Mutating a minibinder against a Cytophagales antioxidant-family protein

The target was a Cytophagales protein containing an alkyl hydroperoxide reductase subunit C/thiol-specific antioxidant domain.

Target sequence: MMRRGLLIFFIGGILSSGFAQSPEIENIQLKDLRNKSVSISAKDKSAVIIFMGTDCPITQKYVSRIKEIVGKFSSTTDFYGVFPNQFSIKEIKRFRKDYKLSIHFLRDEKMELAHSLKATVTPEVFLIDAGGQLQYQGAIDNWFYELGKYRLNTTEQYLIDALTALNNGEQPPVKHTEAIGCFIQMSHEMKHH

Starting binder, 63 residues: QSKYSLEDKIKYYLNQIIQSLAFIEAYEDDPDKESKEAKKQFKDDKKNFIKHFKEFKKLLKQL

The predicted pose of the binder on its target:
């Protein structure tokens, strides 16, 4: 006999999709520099995906900073330079030789990775944690504030701060920024999906 | 054939030209302009400008 209290918490509501939504990138086929099909996986280490253009002035300017970041974080993070299909494997090989950047270089032959991640410019970075979740997307840092305008000294280190936070078991302090860069060419069909 | 519209291609190369010019202009005021890295970037900015301007001109002829 008697009583206490049905507390039904209906968590009703449409969860708004945010930039923290985890894309399914493991099924996306890319080409390595030998024209072999590969995919990106973030199972044992975090992965940083850097969209790059071989003749993009902003990408070229960032190479030295990318080298520094790779040097600091390569023990915990795999780095991928992903080139839109407007760039040939031959151009990518020349870029690697000219700029001496030693990361995993891949070609997004079908543009499926750029579409899935909603990449818009080069350079634009995507940090995927070891659980496969997108943790940061946007600019490497705040070096550029407009097309062709940049700071003498950067004041915000978005990618480094995100990587540091993950290495400490913490959430990135900034999850999304707008990258300044060279437009990624997308077909009209891809733009609507 | 091409997956990109003529307008999309024109916008792409115009964006590249604008960026290269801004970096070429900024080089003269760069306090590190005499460094090996700054000189290499300036050389590449000039190469990028010439390359992208040639492609931009080709695309304009298709209008």
């Amino acid at each position: 006999m008697m009583r206490r209290g049905l507390l039904i918490f209906f968590i009703g509501g449409i969860l708004s999709s945010g930039f923290a939504q985890s894309p399914e990138i493991e099924n996306i086929q890319l080409k390595d520099l030998r024209n072999k099909s590969v995919s990106i996986s973030a199972k044992d280490k975090s992965a940083v995906i850097i969209f790059m253009g071989t003749d993009c002035p902003i990408t070229q300017k960032y190479v030295s900073r990318i080298k520094e970041i790779v040097g600091k974080f390569s023990s915990t993070t795999d780095f991928y330079g992903v080139f839109p299909n407007q760039f040939s494997i031959k151009e990518i090989k020349r870029f690697r030789k000219d700029y001496k950047l030693s990361i995993h270089f891949l070609r997004d032959e079908k543009m499926e990775l750029a579409h899935s991640l909603k990449a818009t410019v080069t350079p634009e970075v995507f940090l995927i944690d070891a659980g496969g979740q997108l943790q940061y997307q946007g600019a490497i840092d705040n070096w550029f504030y407009e097309l062709g305008k940049y700071r003498l000294n950067t004041t915000e280190q978005y990618l480094i701060d995100a990587l540091t936070a993950l290495n400490n078991g913490e959430q990135p302090p900034v999850k999304h920024t707008e990258a300044i860069g060279c437009f990624i060419q997308m077909s009209h069909e891809m733009k609507h999906h | 054939q091409s997956k990109y519209s003529l307008e999309d291609k024109i916008k792409y190369y115009l964006n590249q030209i604008i960026q290269s010019l801004a970096f070429i202009e900024a080089y003269e005021d760069d306090p590190d302009k005499e460094s090996k890295e700054a000189k290499k970037q300036f050389k590449d900015d000039k190469k990028n400008f010439i390359k992208h301007f040639k492609e931009f001109k080709k695309l304009l002829k298709q209008l």

The site on the target combined a helical stretch bearing Pro57, Ile58, Gln60 and Lys61 with loops carrying Phe144 to Tyr150 and Ile180 to Ser187. Asp55, Gln86 and Tyr99 offered further polar groups. The binder met this surface mainly with two helices.

All structures and binding effects here were computed, and only experiments could confirm them. Each variant was compared with the template, the best design up to that point.

1. We began with Phe23Leu, in the binder's first helix, where the ring had rested against target Pro57, Lys61, Phe144 and Tyr150. The mutation was predicted to be strongly beneficial, and the variant became the template. Leucine kept all but Tyr150, while binder Asn15 and Gln41 gained hydrogen bonds to the target. A smaller hydrophobic side chain probably let the helices settle more comfortably.

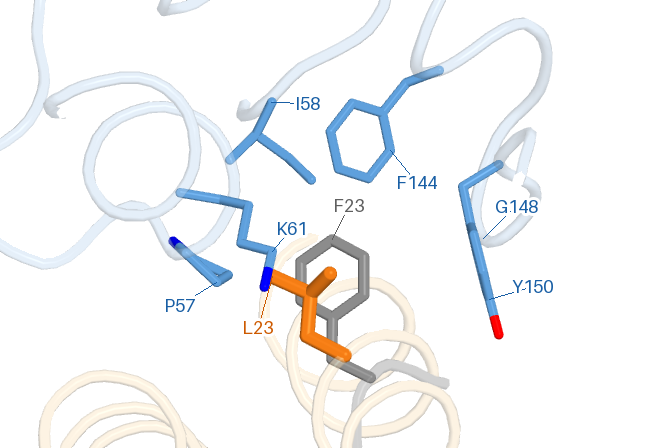
Phe23Leu, with the old side chain in gray, the new one in orange, and target residues including Pro57, Lys61, Phe144 and Tyr150 in blue. Dashes in these pictures mark polar contacts in a single prediction; some don't hold up in repeat predictions, and the text doesn't count them.

2. Gln19Trp replaced a first-helix glutamine that touched target Ile58 and Leu147 and hydrogen-bonded to the backbone of Gly148 and Gly181. It was predicted to be neutral and was not kept. Tryptophan spread onto Pro57, Phe144 and Ile180, among others, and retained the Gly181 bond. Losing the Gly148 bond and some contacts elsewhere may have offset the extra packing.

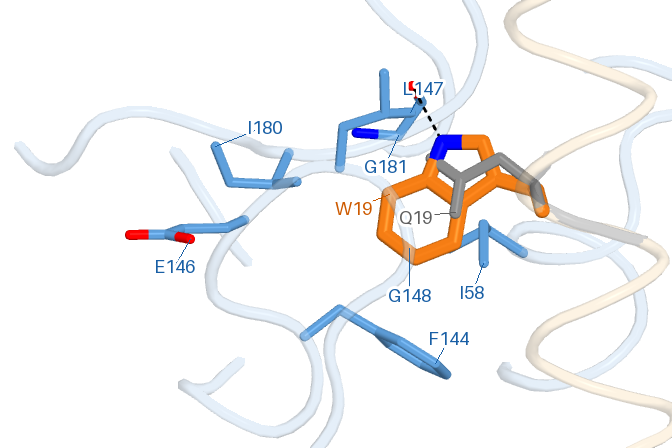
Gln19Trp with target Ile58, Phe144, Leu147, Gly148, Ile180 and Gly181.

3. Lys9Gln altered a first-helix residue that only grazed target Gln185. This variant was expected to enhance affinity and became the template. Glutamine made the same glancing contact, so the interface offered no explanation, although removing a positive charge might have mattered.

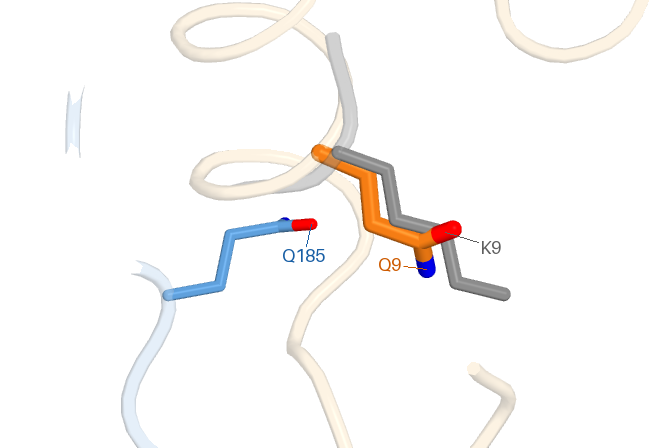
Lys9Gln beside target Gln185.

4. With Leu23Ile we returned to the leucine lying against target Pro57, Lys61 and Phe144. The calculation had no real preference, and leucine stayed. Isoleucine held those contacts and added Ile58, while binder Gln41 and Asp44 lost hydrogen bonds. Either branching pattern apparently suited this hydrophobic patch.

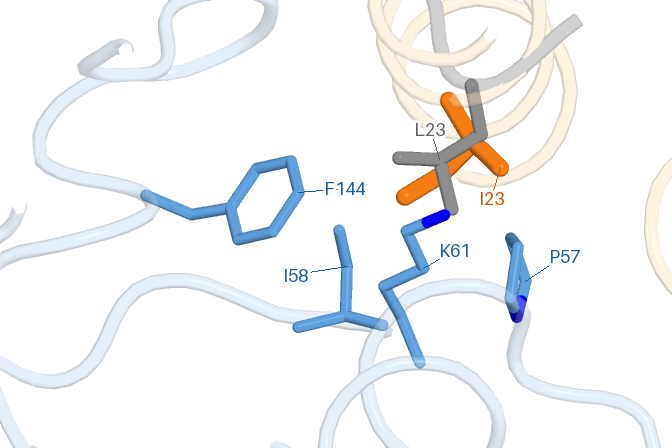
Leu23Ile with target Pro57, Ile58, Lys61 and Phe144.

5. In the second helix, Lys40Arg changed a lysine that lay along target Asp98 and Tyr99. Its effect was computed to be neutral, leaving the template unchanged. Arginine formed a salt bridge with Asp98 but left Tyr99, and binder Asp30 lost its bridge to target Lys61. One ion pair may simply have paid for the other.

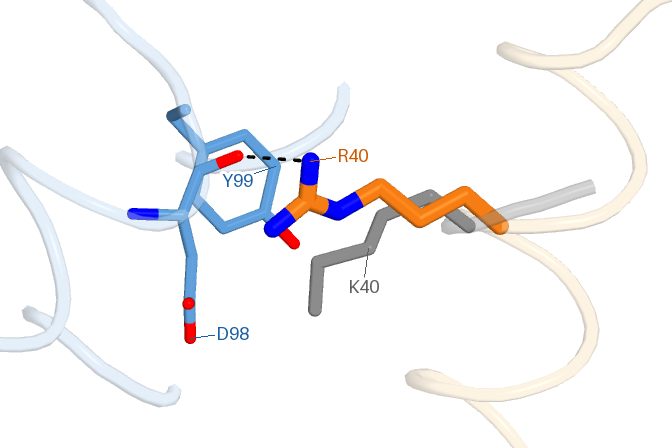
Lys40Arg with target Asp98 and Tyr99.

6. Asn15Tyr replaced a first-helix asparagine that hydrogen-bonded to the backbone of target Gly181 and leaned on Phe183. It was predicted to destabilize the complex and was dropped. Tyrosine still met Phe183 but lacked the bond, and nearby binder residues Gln16 and Ile18 lost contacts with target Asp55 and Leu147. The ring was perhaps too bulky for this close approach to the loop.

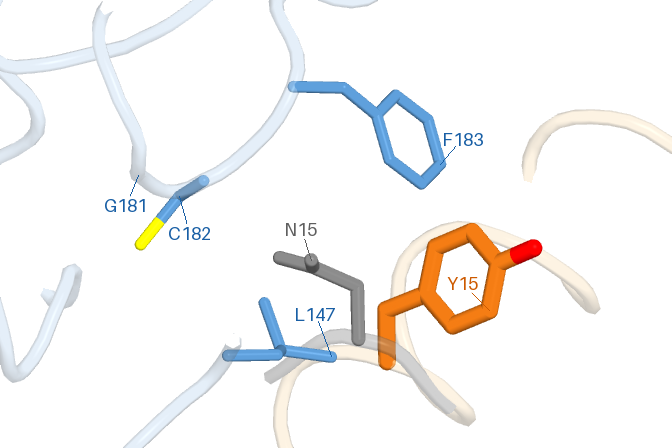
Asn15Tyr with target Leu147, Gly181, Cys182 and Phe183.

7. Asn15Trp and Asn48Arg came together. Asn15 had engaged target Gly181 and Phe183, while Asn48, in the second helix, hydrogen-bonded to Gln60 and the backbone of Asp55. The pair was strongly disfavored by the calculation and was discarded. Tryptophan kept both partners and added Leu147 and Cys182, but binder Gln19 lost its own bond to Gly181. Arginine kept Gln60 and reached Pro57, giving up Asp55. Bulk at position 15 was again a plausible cause, though the two effects could not be separated.

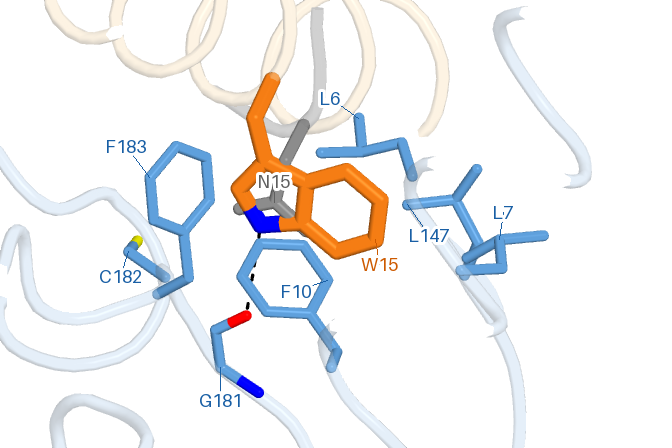
Asn15Trp with target Leu147, Gly181, Cys182 and Phe183.

8. His52Met changed a second-helix histidine that sat against target Asp55 and hydrogen-bonded to it. Predicted affinity was essentially unchanged, and histidine was retained. Methionine scarcely reached Asp55, suggesting that the bond contributed little, perhaps because water competed for it.

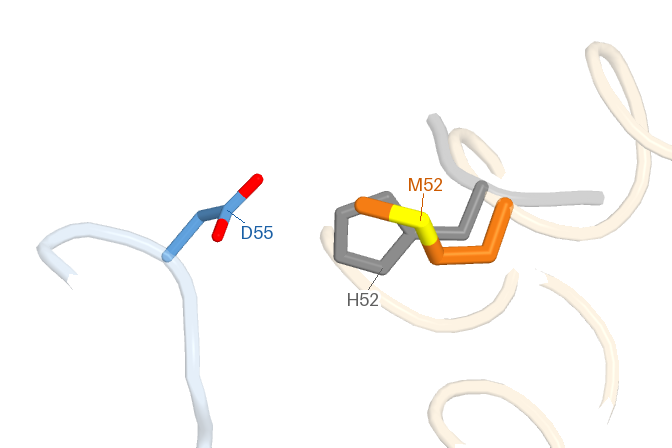
His52Met beside target Asp55.

9. Lys3Tyr and Asp30Gln altered two binder loop residues, the first touching target Ser187 and the second forming a salt bridge with Lys61. Together they were computed to be unfavorable, and neither was kept. Tyr3 made a backbone-to-backbone hydrogen bond with His188, and Gln30 bonded to Tyr150 in place of the bridge. Binder Gln19 also switched its bond from target Gly181 to Gly148. The lost ion pair may have contributed, but neither mutation was tested alone.

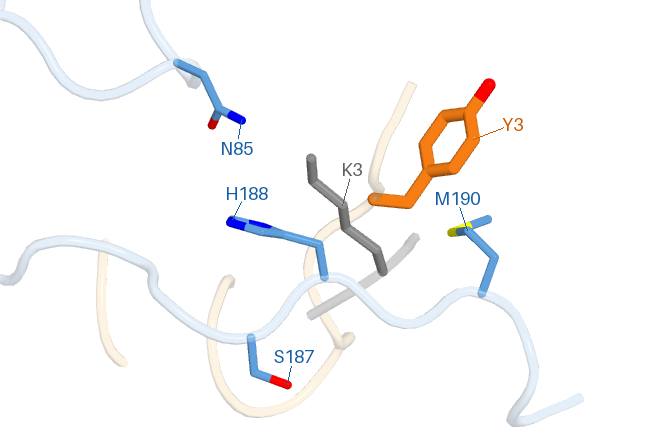
Lys3Tyr with target Asn85, Ser187, His188 and Met190.

10. Gln19Tyr was combined with Gln41Asp. Gln19 had contacted target Ile58 and Leu147 and bonded to Gly181, while Gln41, in the second helix, bonded to Gln60 and the backbone of Lys61. The variant was expected to reduce affinity, so the template stood. Tyrosine packed more widely but made no hydrogen bond. Asp41 formed a salt bridge with Lys61, which binder Asp30 released. Since tryptophan had been tolerated at position 19, lost hydrogen bonds at either position seemed a likelier cause than size alone.

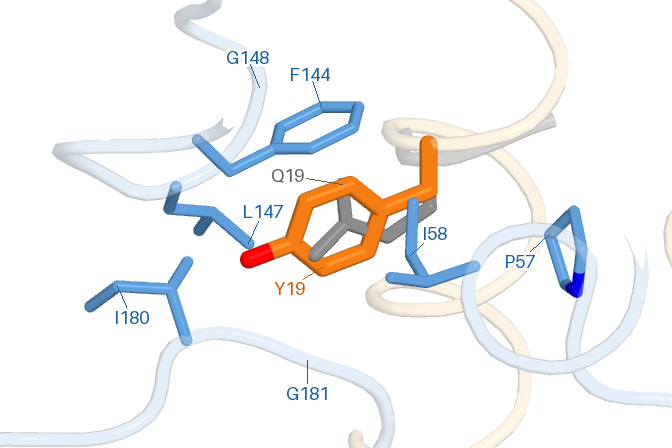
Gln19Tyr with target Ile58, Phe144, Leu147, Gly148, Ile180 and Gly181.

11. Tyr12Ile replaced a first-helix tyrosine that hydrogen-bonded to target Gln86 and lay against Phe183 and Gln185. It was predicted to be deleterious and was set aside. Isoleucine kept the packing partners but could not make the bond, and binder Asp8, Lys11 and Gln16 also lost contacts. Tyrosine's reach and hydroxyl probably helped anchor this end of the helix.

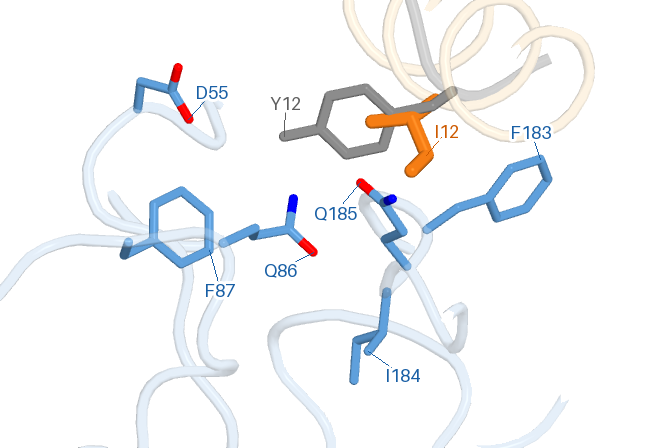
Tyr12Ile with target Asp55, Gln86, Phe183 and Gln185.

12. Gln1Gly removed the side chain at the binder's amino terminus, which had no lasting contact with the target. The calculation was indifferent, and the mutation was not carried forward. Glycine made no lasting contact either, as might be expected of a loose chain end.

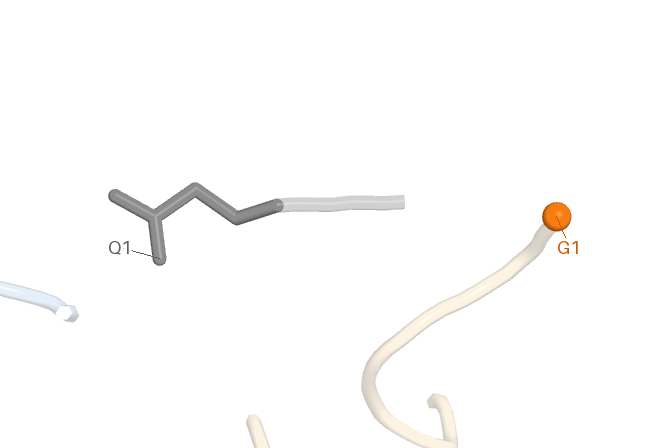
Gln1Gly, with the old binder overlaid on the new pose and no target residue near enough to be drawn.

13. Leu23Gln put an amide in place of the leucine that met target Pro57, Lys61 and Phe144. It was predicted to destabilize the complex severely, and leucine remained. No reliable binding arrangement emerged, so there were no new contacts to interpret. Burying a polar group against proline, phenylalanine and the hydrocarbon part of lysine was probably costly.

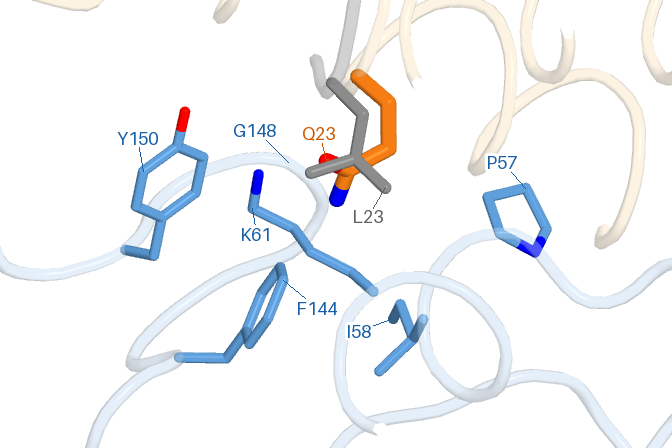
Leu23Gln with target Pro57, Lys61, Phe144 and Tyr150.

14. Lys51Asn changed a second-helix lysine that formed a salt bridge with target Asp55. This was predicted to be neutral, and the template was kept. The shorter asparagine had no persistent partner on the target. As with His52, an individual link to Asp55 from this helix appeared dispensable.

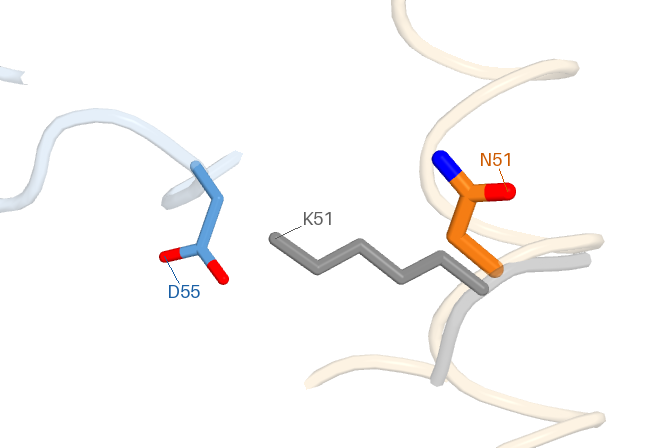
Lys51Asn beside target Asp55.

15. Ala26Gly was paired with Asp44Glu. Ala26, in the first helix, touched target Tyr150, and Asp44, in the second, hydrogen-bonded to Tyr99. The combination was favored by the calculation and became the template. Gly26 only brushed Tyr150, and Glu44 only brushed Gln60 and Tyr99. However, binder Leu23 now reached Tyr150, Gln41 bonded to Tyr99, and Gln19 bonded to the backbone of Gly148. The benefit may have come from these neighbors settling in, and could not be assigned to either mutation.

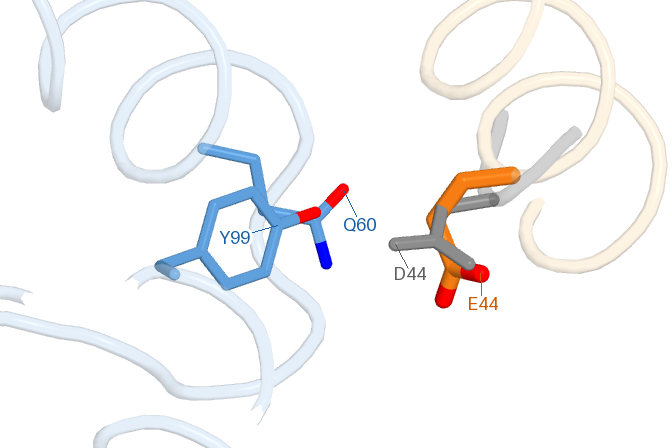
Asp44Glu with target Gln60 and Tyr99.

That variant was the best overall, carrying Lys9Gln, Phe23Leu, Ala26Gly and Asp44Glu. Its interface was modelled with confidence, and it was predicted to be far more favorable than the starting design.

Final binder: QSKYSLEDQIKYYLNQIIQSLALIEGYEDDPDKESKEAKKQFKEDKKNFIKHFKEFKKLLKQL

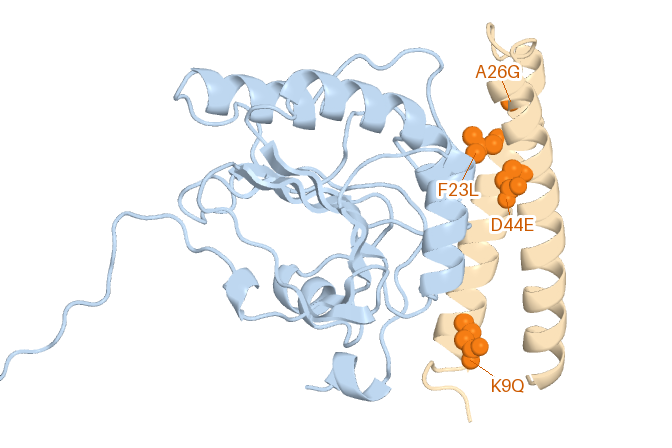
The final complex, with the target in pale blue, the binder in pale orange and the side chains that differ from the start as orange spheres.

So what did this target want? The predictions favored an interface carried chiefly by the binder's first helix. Position 23 called for a medium-sized aliphatic side chain against target Pro57, Lys61 and Phe144, with leucine or isoleucine well ahead of phenylalanine or glutamine. At position 12 they favored tyrosine, able both to pack on target Phe183 and to bond to Gln86. At position 15 they favored a compact asparagine bonded to the target's loop backbone. Glutamine served at position 19, where tryptophan also reached the backbone of target Gly181 but brought no gain.

Around this core, the calculations preferred glutamine to lysine at position 9, and Gly26 with Glu44 as a pair. Binder Asp30, Gln41 and Asn48 supplied polar links to target Lys61, Gln60 and Tyr99, though their individual worth remained uncertain. Positions 1, 40, 51 and 52 tolerated the substitutions tried. The predictions argued for avoiding a polar residue at 23, a large ring at 15 and a short nonpolar side chain at 12, and for not assuming that more contacts would mean tighter binding.